The target is a putative pre-16S rRNA nuclease from Chloroflexota, possibly a single domain of the full protein. Its partner here is a helical minibinder of 86 residues.

Target sequence: MIGRLLGLDYGERRIGLAISDGLGISARELTILPSRGARQDFAAIIEIAMRERAVGIVVGLPVNPNAPAGIVTQADIVRGWIADLRRETDLPVHEVSEYLSSEEARSMARMLKRRAHEPIDDLAACVILQSFLDARSRP

Starting binder: NEEIEELKDLAKEAEEEDNVSGFLQFVREFTKYLPLFQDKKILTEQHEEQFQDKLEDARNSGTEDDYYRAFKFSLAIFEKFLEVNQ

Modelled complex:
Amino acid sequence: MIGRLLGLDYGERRIGLAISDGLGISARELTILPSRGARQDFAAIIEIAMRERAVGIVVGLPVNPNAPAGIVTQADIVRGWIADLRRETDLPVHEVSEYLSSEEARSMARMLKRRAHEPIDDLAACVILQSFLDARSRP
Amino acid sequence: NEEIEELKDLAKEAEEEDNVSGFLQFVREFTKYLPLFQDKKILTEQHEEQFQDKLEDARNSGTEDDYYRAFKFSLAIFEKFLEVNQ
Repeated sequence: MIGRLLGLDYGERRIGLAISDGLGISARELTILPSRGARQDFAAIIEIAMRERAVGIVVGLPVNPNAPAGIVTQADIVRGWIADLRRETDLPVHEVSEYLSSEEARSMARMLKRRAHEPIDDLAACVILQSFLDARSRP
Repeated sequence: NEEIEELKDLAKEAEEEDNVSGFLQFVREFTKYLPLFQDKKILTEQHEEQFQDKLEDARNSGTEDDYYRAFKFSLAIFEKFLEVNQ
């Protein structure tokens, strides 16, 4: 798919946003959205997607391969949030299974010299989105 | 059985109403089955504590968002139970 994609790192307190270029080659951090409730958050995300002229949304699923089978996980909770988001938009919503995106985001934060208390949700969204772009068989 | 079917109905109603009343109706009924879900190993003690914290937050604040969060957390547990037992 050619066009800009909006990447999301879902959290109860903050939602990290990233945006791709129009060619779908590279992602960069965009902003951190403080959560104000699901309905307001969905509206804000959709407004940002329209403003950025995104053609799709990419959401990270925090899959833990070490999680015991049959037990509820954070990925289950995020899937529920994604299902709600899909009901609010006609944009395609893609899921990306990410286990270590937070560690990569912390590495980026150190390289960018962010302070230790600074949130990194936007960098995590960037890692998520870049992973999706790379997997689309880009050379 | 009839109890599980009632939870399914309340979940659907909660999502359709998308308000405190619907969320609370599901959460109240769901709470009665926490011992069953623990016995079936669907949730850990940590997950149960997280649910109780979310429910306490909702009771203290009274906000729709806090009840939504309690509802979605309990719904994820219930849906996992359905998945594992089918």

The site on the target combines helical residues (Ala38, Arg39, Phe42, Asp76, Ile77, Gly80, Trp81, Asp84 and Arg87), the strand residue Tyr10, and loop residues Glu12, Ser35, Gly37, Gly70, Ile71 and Val72. The binder lays its fourth helix across this surface, with further contacts from its first and third helices and its loops.

All structures and binding outcomes here are computed by a predictive model rather than measured in the laboratory. Each variant makes one change to the template, meaning the best design so far, and is compared with it.

The isoleucine 77 to tryptophan variant is predicted to bind far less avidly than the template. The binder's Ile77, in the fourth helix, rests against the target's Val72. With tryptophan the model finds no reliable binding arrangement, which suggests that this spot accommodates a compact, branched side chain better than a broad ring.

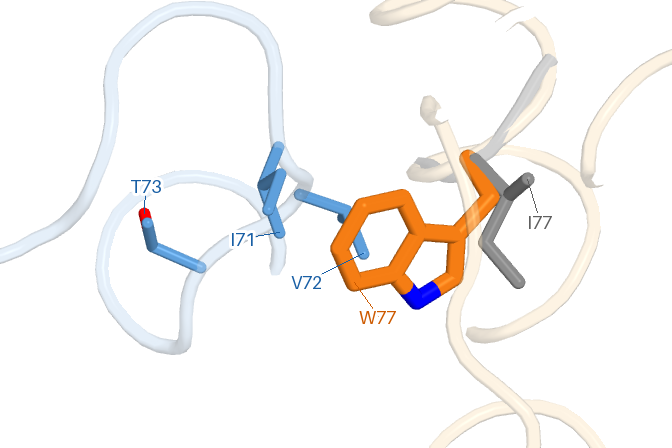
Isoleucine 77 to tryptophan, overlaid on the template's pose near target Ile71, Val72 and Thr73, with the old side chain gray, the new one orange and target residues blue. Each close-up shows one of several predicted models, with close polar atoms joined by dashes; a bond that most other predictions lack is treated as absent in the text.

For aspartate 65 to leucine, the model expects binding to fall. Near the start of the fourth helix, the aspartate lies against the target's Gly37. Leucine keeps that contact and reaches target Arg36, while the binder's His47 gains a hydrogen bond to the backbone of target Val72. These additions do not explain the decline, although a polar group may simply suit this position better.

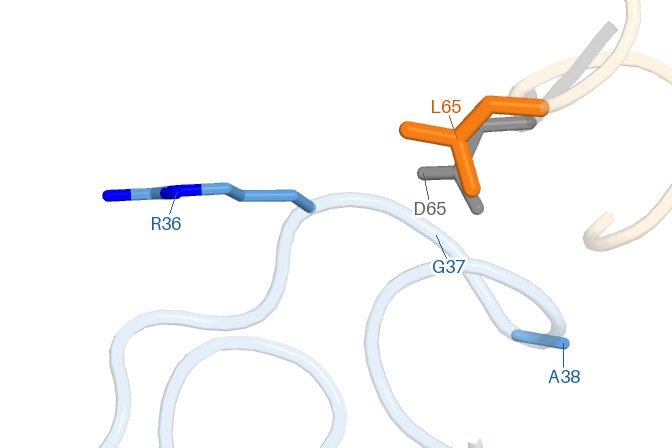
Aspartate 65 to leucine, with target Arg36, Gly37 and Ala38.

Changing alanine 76 to arginine is predicted to make the complex much less stable. This fourth-helix alanine fits against the target's Asp76 and Ile77. An arginine could in principle pair with the aspartate, but the variant cannot be placed with confidence. The helices probably approach too closely to admit so long a side chain.

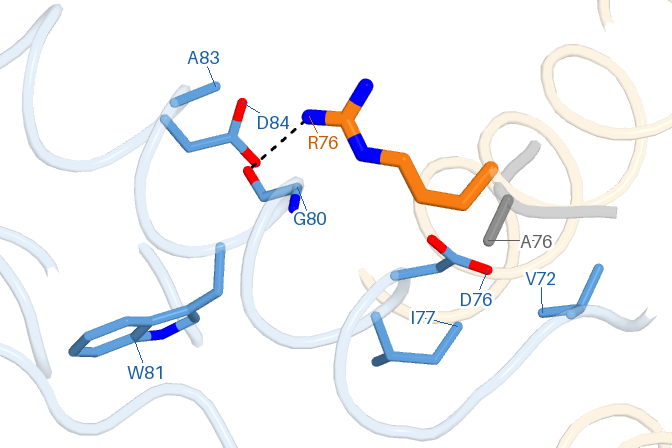
Alanine 76 to arginine, with target residues including Asp76, Ile77, Gly80 and Asp84.

Set against the template, valine 84 to isoleucine gives worse predicted binding. Both side chains touch the target's Gly70 from the far end of the fourth helix. The extra carbon finds no new partner, and the contacts leave the decline unexplained.

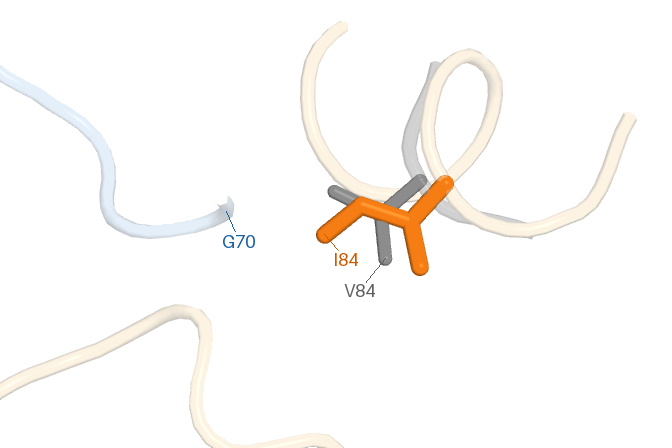
Valine 84 to isoleucine, with target Gly70.

For leucine 43 to glutamine, the computed verdict on binding is strongly unfavorable. The leucine sits in a binder loop and only grazes the target's Val72, yet its replacement leaves the docking uncertain. So light a contact hardly accounts for the loss. The hydrophobic side chain may instead support the loop, whose neighboring Ile42 forms a backbone hydrogen bond with target Val72.

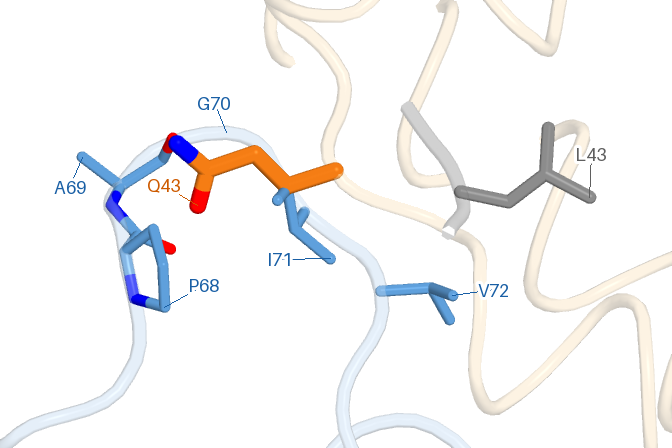
Leucine 43 to glutamine, overlaid on the template's pose beside target Pro68 to Val72.

Arginine 69 to tyrosine amounts to a large downgrade in predicted binding. From the fourth helix, the arginine hydrogen bonds to the target's Ser35 and to the backbone of its Glu12. No dependable complex emerges with tyrosine. A rigid ring bearing one hydroxyl is presumably a poor substitute for a flexible, charged side chain with several hydrogen bond donors.

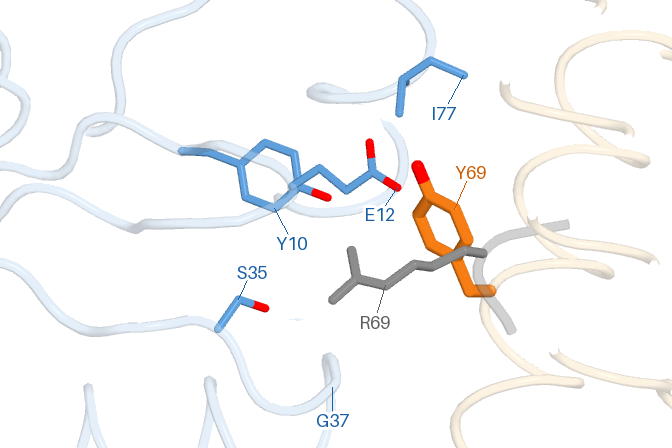
Arginine 69 to tyrosine, with target residues including Tyr10, Glu12 and Ser35.

The aspartate 18 to arginine variant is predicted to bind more avidly than the template. In the loop after the first helix, the aspartate makes both a backbone hydrogen bond and a salt bridge with the target's Arg39. Arginine keeps the backbone bond but trades the salt bridge for one with target Asp84. The new pairing apparently outweighs both the lost one and the nearby positive charge of target Arg87. This variant becomes the template.

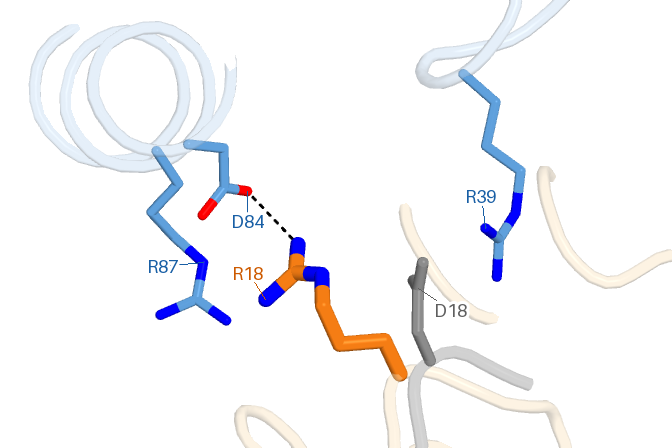
Aspartate 18 to arginine, with target Arg39, Asp84 and Arg87.

With arginine 69 to leucine, the model expects binding to fall sharply. In the current template, this fourth-helix arginine still hydrogen bonds to the target's Ser35. Leucine cannot do so and, like tyrosine, yields no trustworthy pose. Together the two variants suggest that this polar patch needs arginine's reach and bonding capacity.

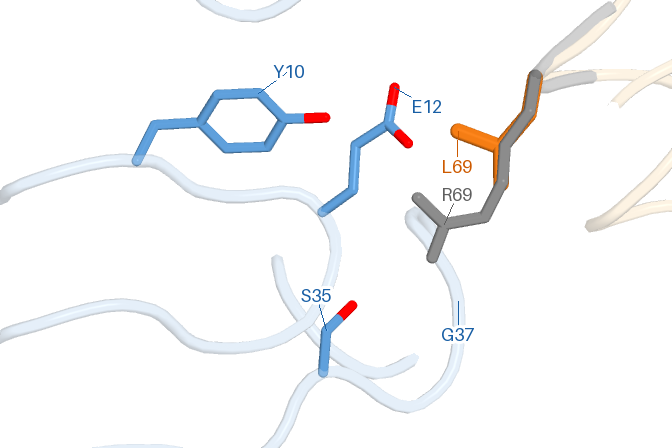
Arginine 69 to leucine, with target Tyr10, Glu12, Ser35 and Gly37.

If the binder's glutamate 64 changes to leucine, the modelled complex is much less stable. The glutamate, early in the fourth helix, forms a salt bridge with the target's Arg39. Without it the binder adopts a different pose, in which the leucine merely brushes target Arg87. The charge pair probably helps set the binder's orientation.

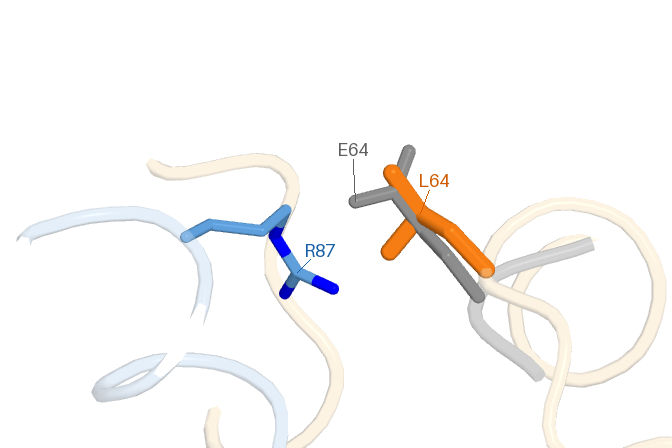
Glutamate 64 to leucine near target Arg87, with the old binder overlaid on the new pose.

Compared with the template, histidine 47 to glutamine gives better predicted binding. The histidine, in the third helix, leans against the target's Val72, whereas glutamine hydrogen bonds to that residue's backbone. A slender, flexible amide may fit this loop more comfortably than the ring does. Gln47 joins Arg18 in the template.

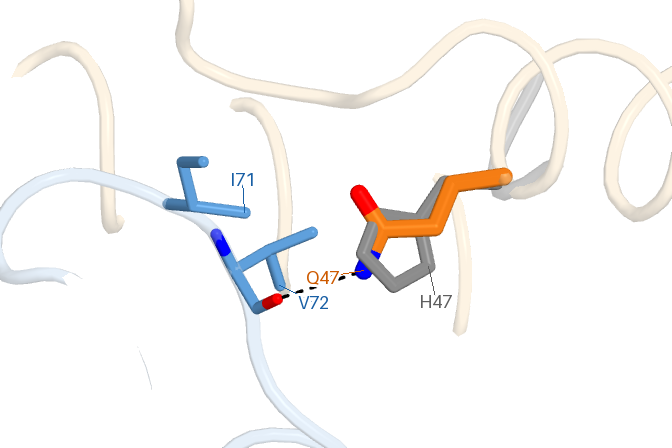
Histidine 47 to glutamine, with target Ile71 and Val72.

For isoleucine 42 to valine, the computed verdict on binding is neutral. This loop residue binds the target's Val72 through a hydrogen bond between the two backbones, and valine preserves it. Shortening the side chain plausibly matters little when the main chain makes the contact. The template keeps isoleucine.

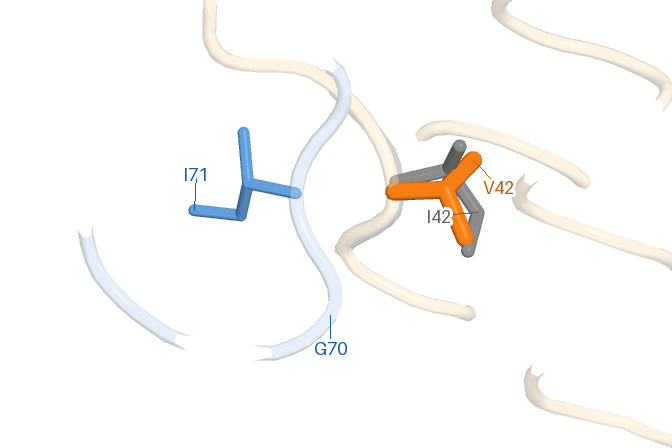
Isoleucine 42 to valine, with target Gly70 and Ile71.

Glutamate 64 to leucine, now made in the template carrying Gln47, is a large downgrade in predicted binding. As before, the fourth helix loses its salt bridge to the target's Arg39, the pose changes, and leucine makes only glancing contact with target Arg87. The improvement at position 47 evidently does not compensate for the missing charge.

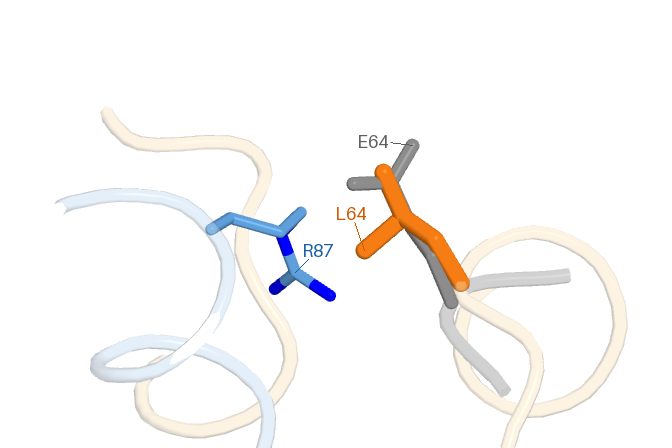
Glutamate 64 to leucine in the Gln47 template, near target Arg87, with the old binder overlaid on the new pose.

The lysine 72 to tryptophan variant is predicted to bind far less avidly than the template. Midway along the fourth helix, the lysine lies over the target's Gly80, hydrogen bonds to its backbone and forms a salt bridge with target Asp84. Tryptophan touches both residues and hydrogen bonds to Asp84, but gives up the charge pair and the backbone bond. The binder's Asp65 also loses a hydrogen bond to the backbone of target Ala38. Aromatic packing seems a poor exchange for this polar network.

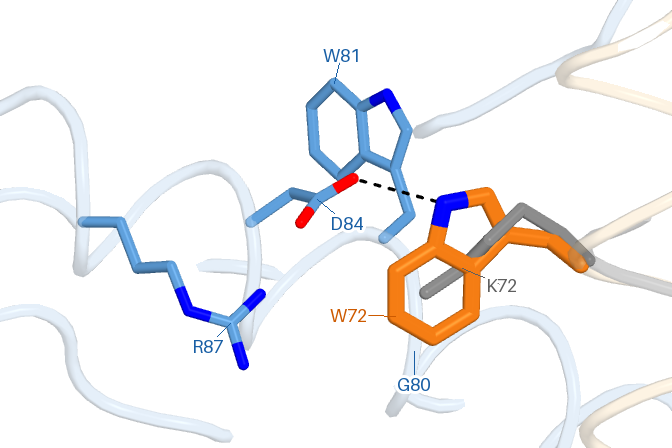
Lysine 72 to tryptophan, with target Gly80, Trp81, Asp84 and Arg87.

For leucine 43 to isoleucine, the model expects binding to hold. Either loop residue makes only faint contact with the target's Ile71 and Val72. Beside the glutamine result, this suggests that hydrophobic character matters more here than exact branching. The template retains leucine.

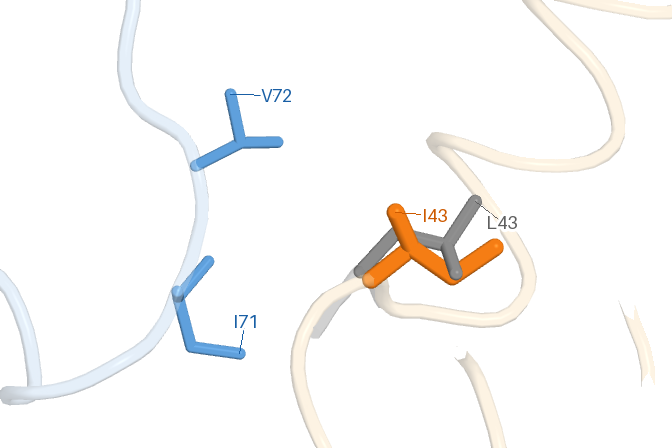
Leucine 43 to isoleucine, with target Ile71 and Val72.

Changing glutamine 47 to isoleucine leaves the modelled complex about as stable as before. The third-helix position gives up its hydrogen bond to the backbone of target Val72 and instead nestles against Val72 and Thr73. Elsewhere, binder Leu43 settles onto target Val72, while binder Thr44 and Ala76 lose contact with target Ile71 and Ile77, respectively. The hydrogen bond therefore appears replaceable by packing from a side chain of moderate size. Glutamine stays in the template.

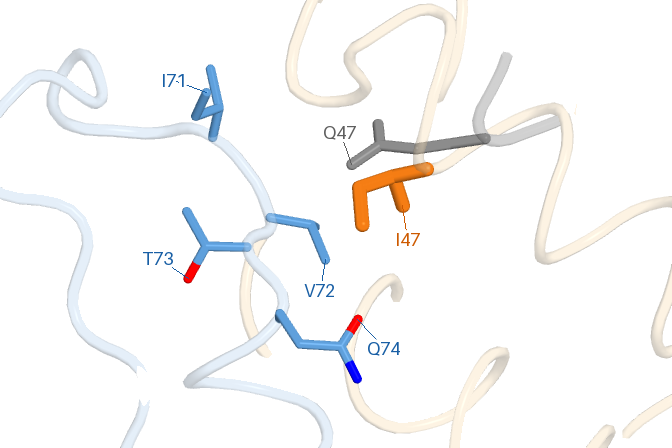
Glutamine 47 to isoleucine, with target Ile71, Val72, Thr73 and Gln74.

Relative to the template, glutamine 47 to tryptophan gives worse predicted binding. The ring forfeits the bond to target Val72 and lies against target Thr73, Gln74 and Ile77. Binder Leu43, Thr44 and Ala76 gain and lose the same contacts as in the isoleucine variant, and binder Arg69 adds a salt bridge with target Glu12. Since isoleucine tolerates those shared shifts, the likelier cause is tryptophan's bulk or its departure from Val72. Both rings tried here fare less well than glutamine.

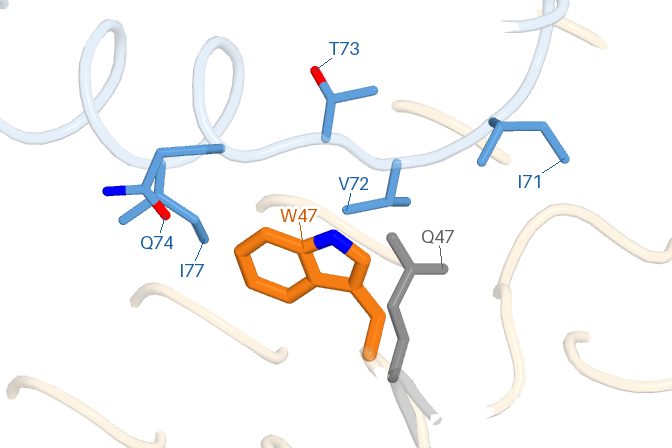
Glutamine 47 to tryptophan, with target Val72, Thr73, Gln74 and Ile77.

For isoleucine 77 to leucine, the computed verdict on binding is strongly unfavorable. The fourth-helix isoleucine contacts the target's Val72, and its isomer produces no convincing pose. Size alone thus cannot explain the sensitivity first seen with tryptophan. The fit may depend on isoleucine's branching close to the backbone, which both replacements lack.

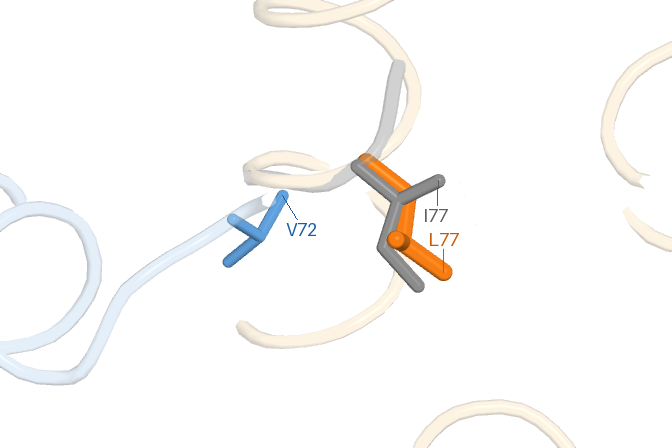
Isoleucine 77 to leucine, with target Val72.

Lysine 80 to valine is a large downgrade in predicted binding. This fourth-helix lysine runs along the target's Gly70, Ile71 and Val72 and forms a salt bridge with target Asp76. Valine still touches Gly70 and Val72 but loses Ile71 and the salt bridge. Lysine probably serves twice here, packing with its hydrocarbon stem and pairing with its charged tip.

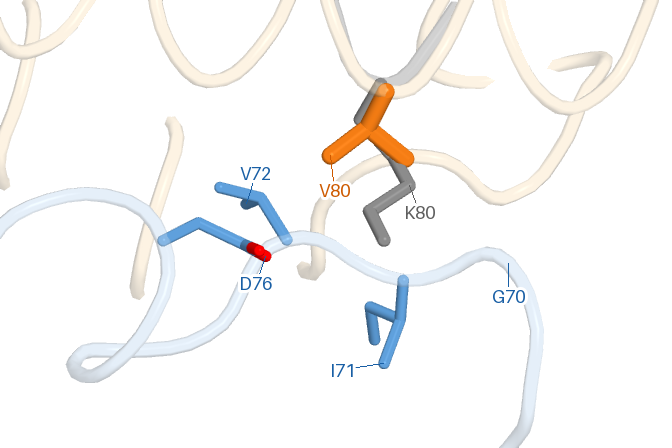
Lysine 80 to valine, with target Gly70, Ile71, Val72 and Asp76.

The best design carries two changes, aspartate 18 to arginine and histidine 47 to glutamine. It is predicted to bind far better than the starting binder, and its interface is modelled with confidence.

Final binder: NEEIEELKDLAKEAEEERNVSGFLQFVREFTKYLPLFQDKKILTEQQEEQFQDKLEDARNSGTEDDYYRAFKFSLAIFEKFLEVNQ

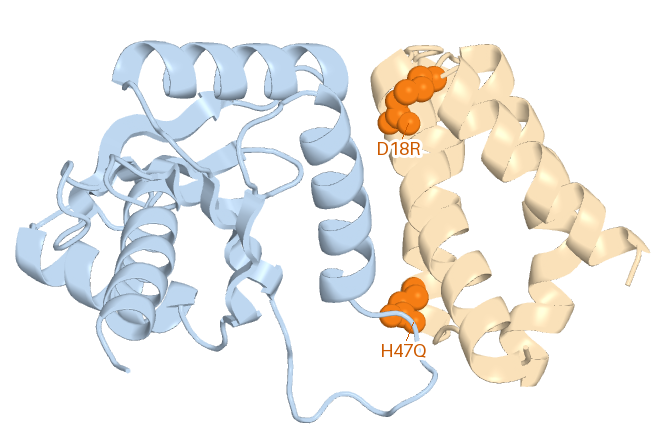
The final complex, with the target pale blue, the binder pale orange and the changed side chains, Arg18 and Gln47, as orange spheres.

Against this target, the predictions favor a fourth helix that combines well-placed polar groups with a close-fitting nonpolar patch. They favor an acidic side chain at binder position 64 for target Arg39, arginine at 69 for target Ser35 and Glu12, and long, positive side chains at 72 and 80 for target Asp84 and Asp76. Arginine at binder position 18 gives Asp84 a further partner. The binder's nonpolar patch does best with small Ala76 and specifically Ile77, while Asp65 and Val84 are preferred to the alternatives tried. Binder Tyr68 and Phe73 also contact the target, but their importance is untested.

Around the target's Val72, the predictions favor a backbone hydrogen bond from binder position 42, an aliphatic side chain at 43, and glutamine or isoleucine at 47. They discourage crowding the interface with large rings, replacing the fourth helix's charged contacts with hydrophobic ones, and assuming that a conservative change is harmless.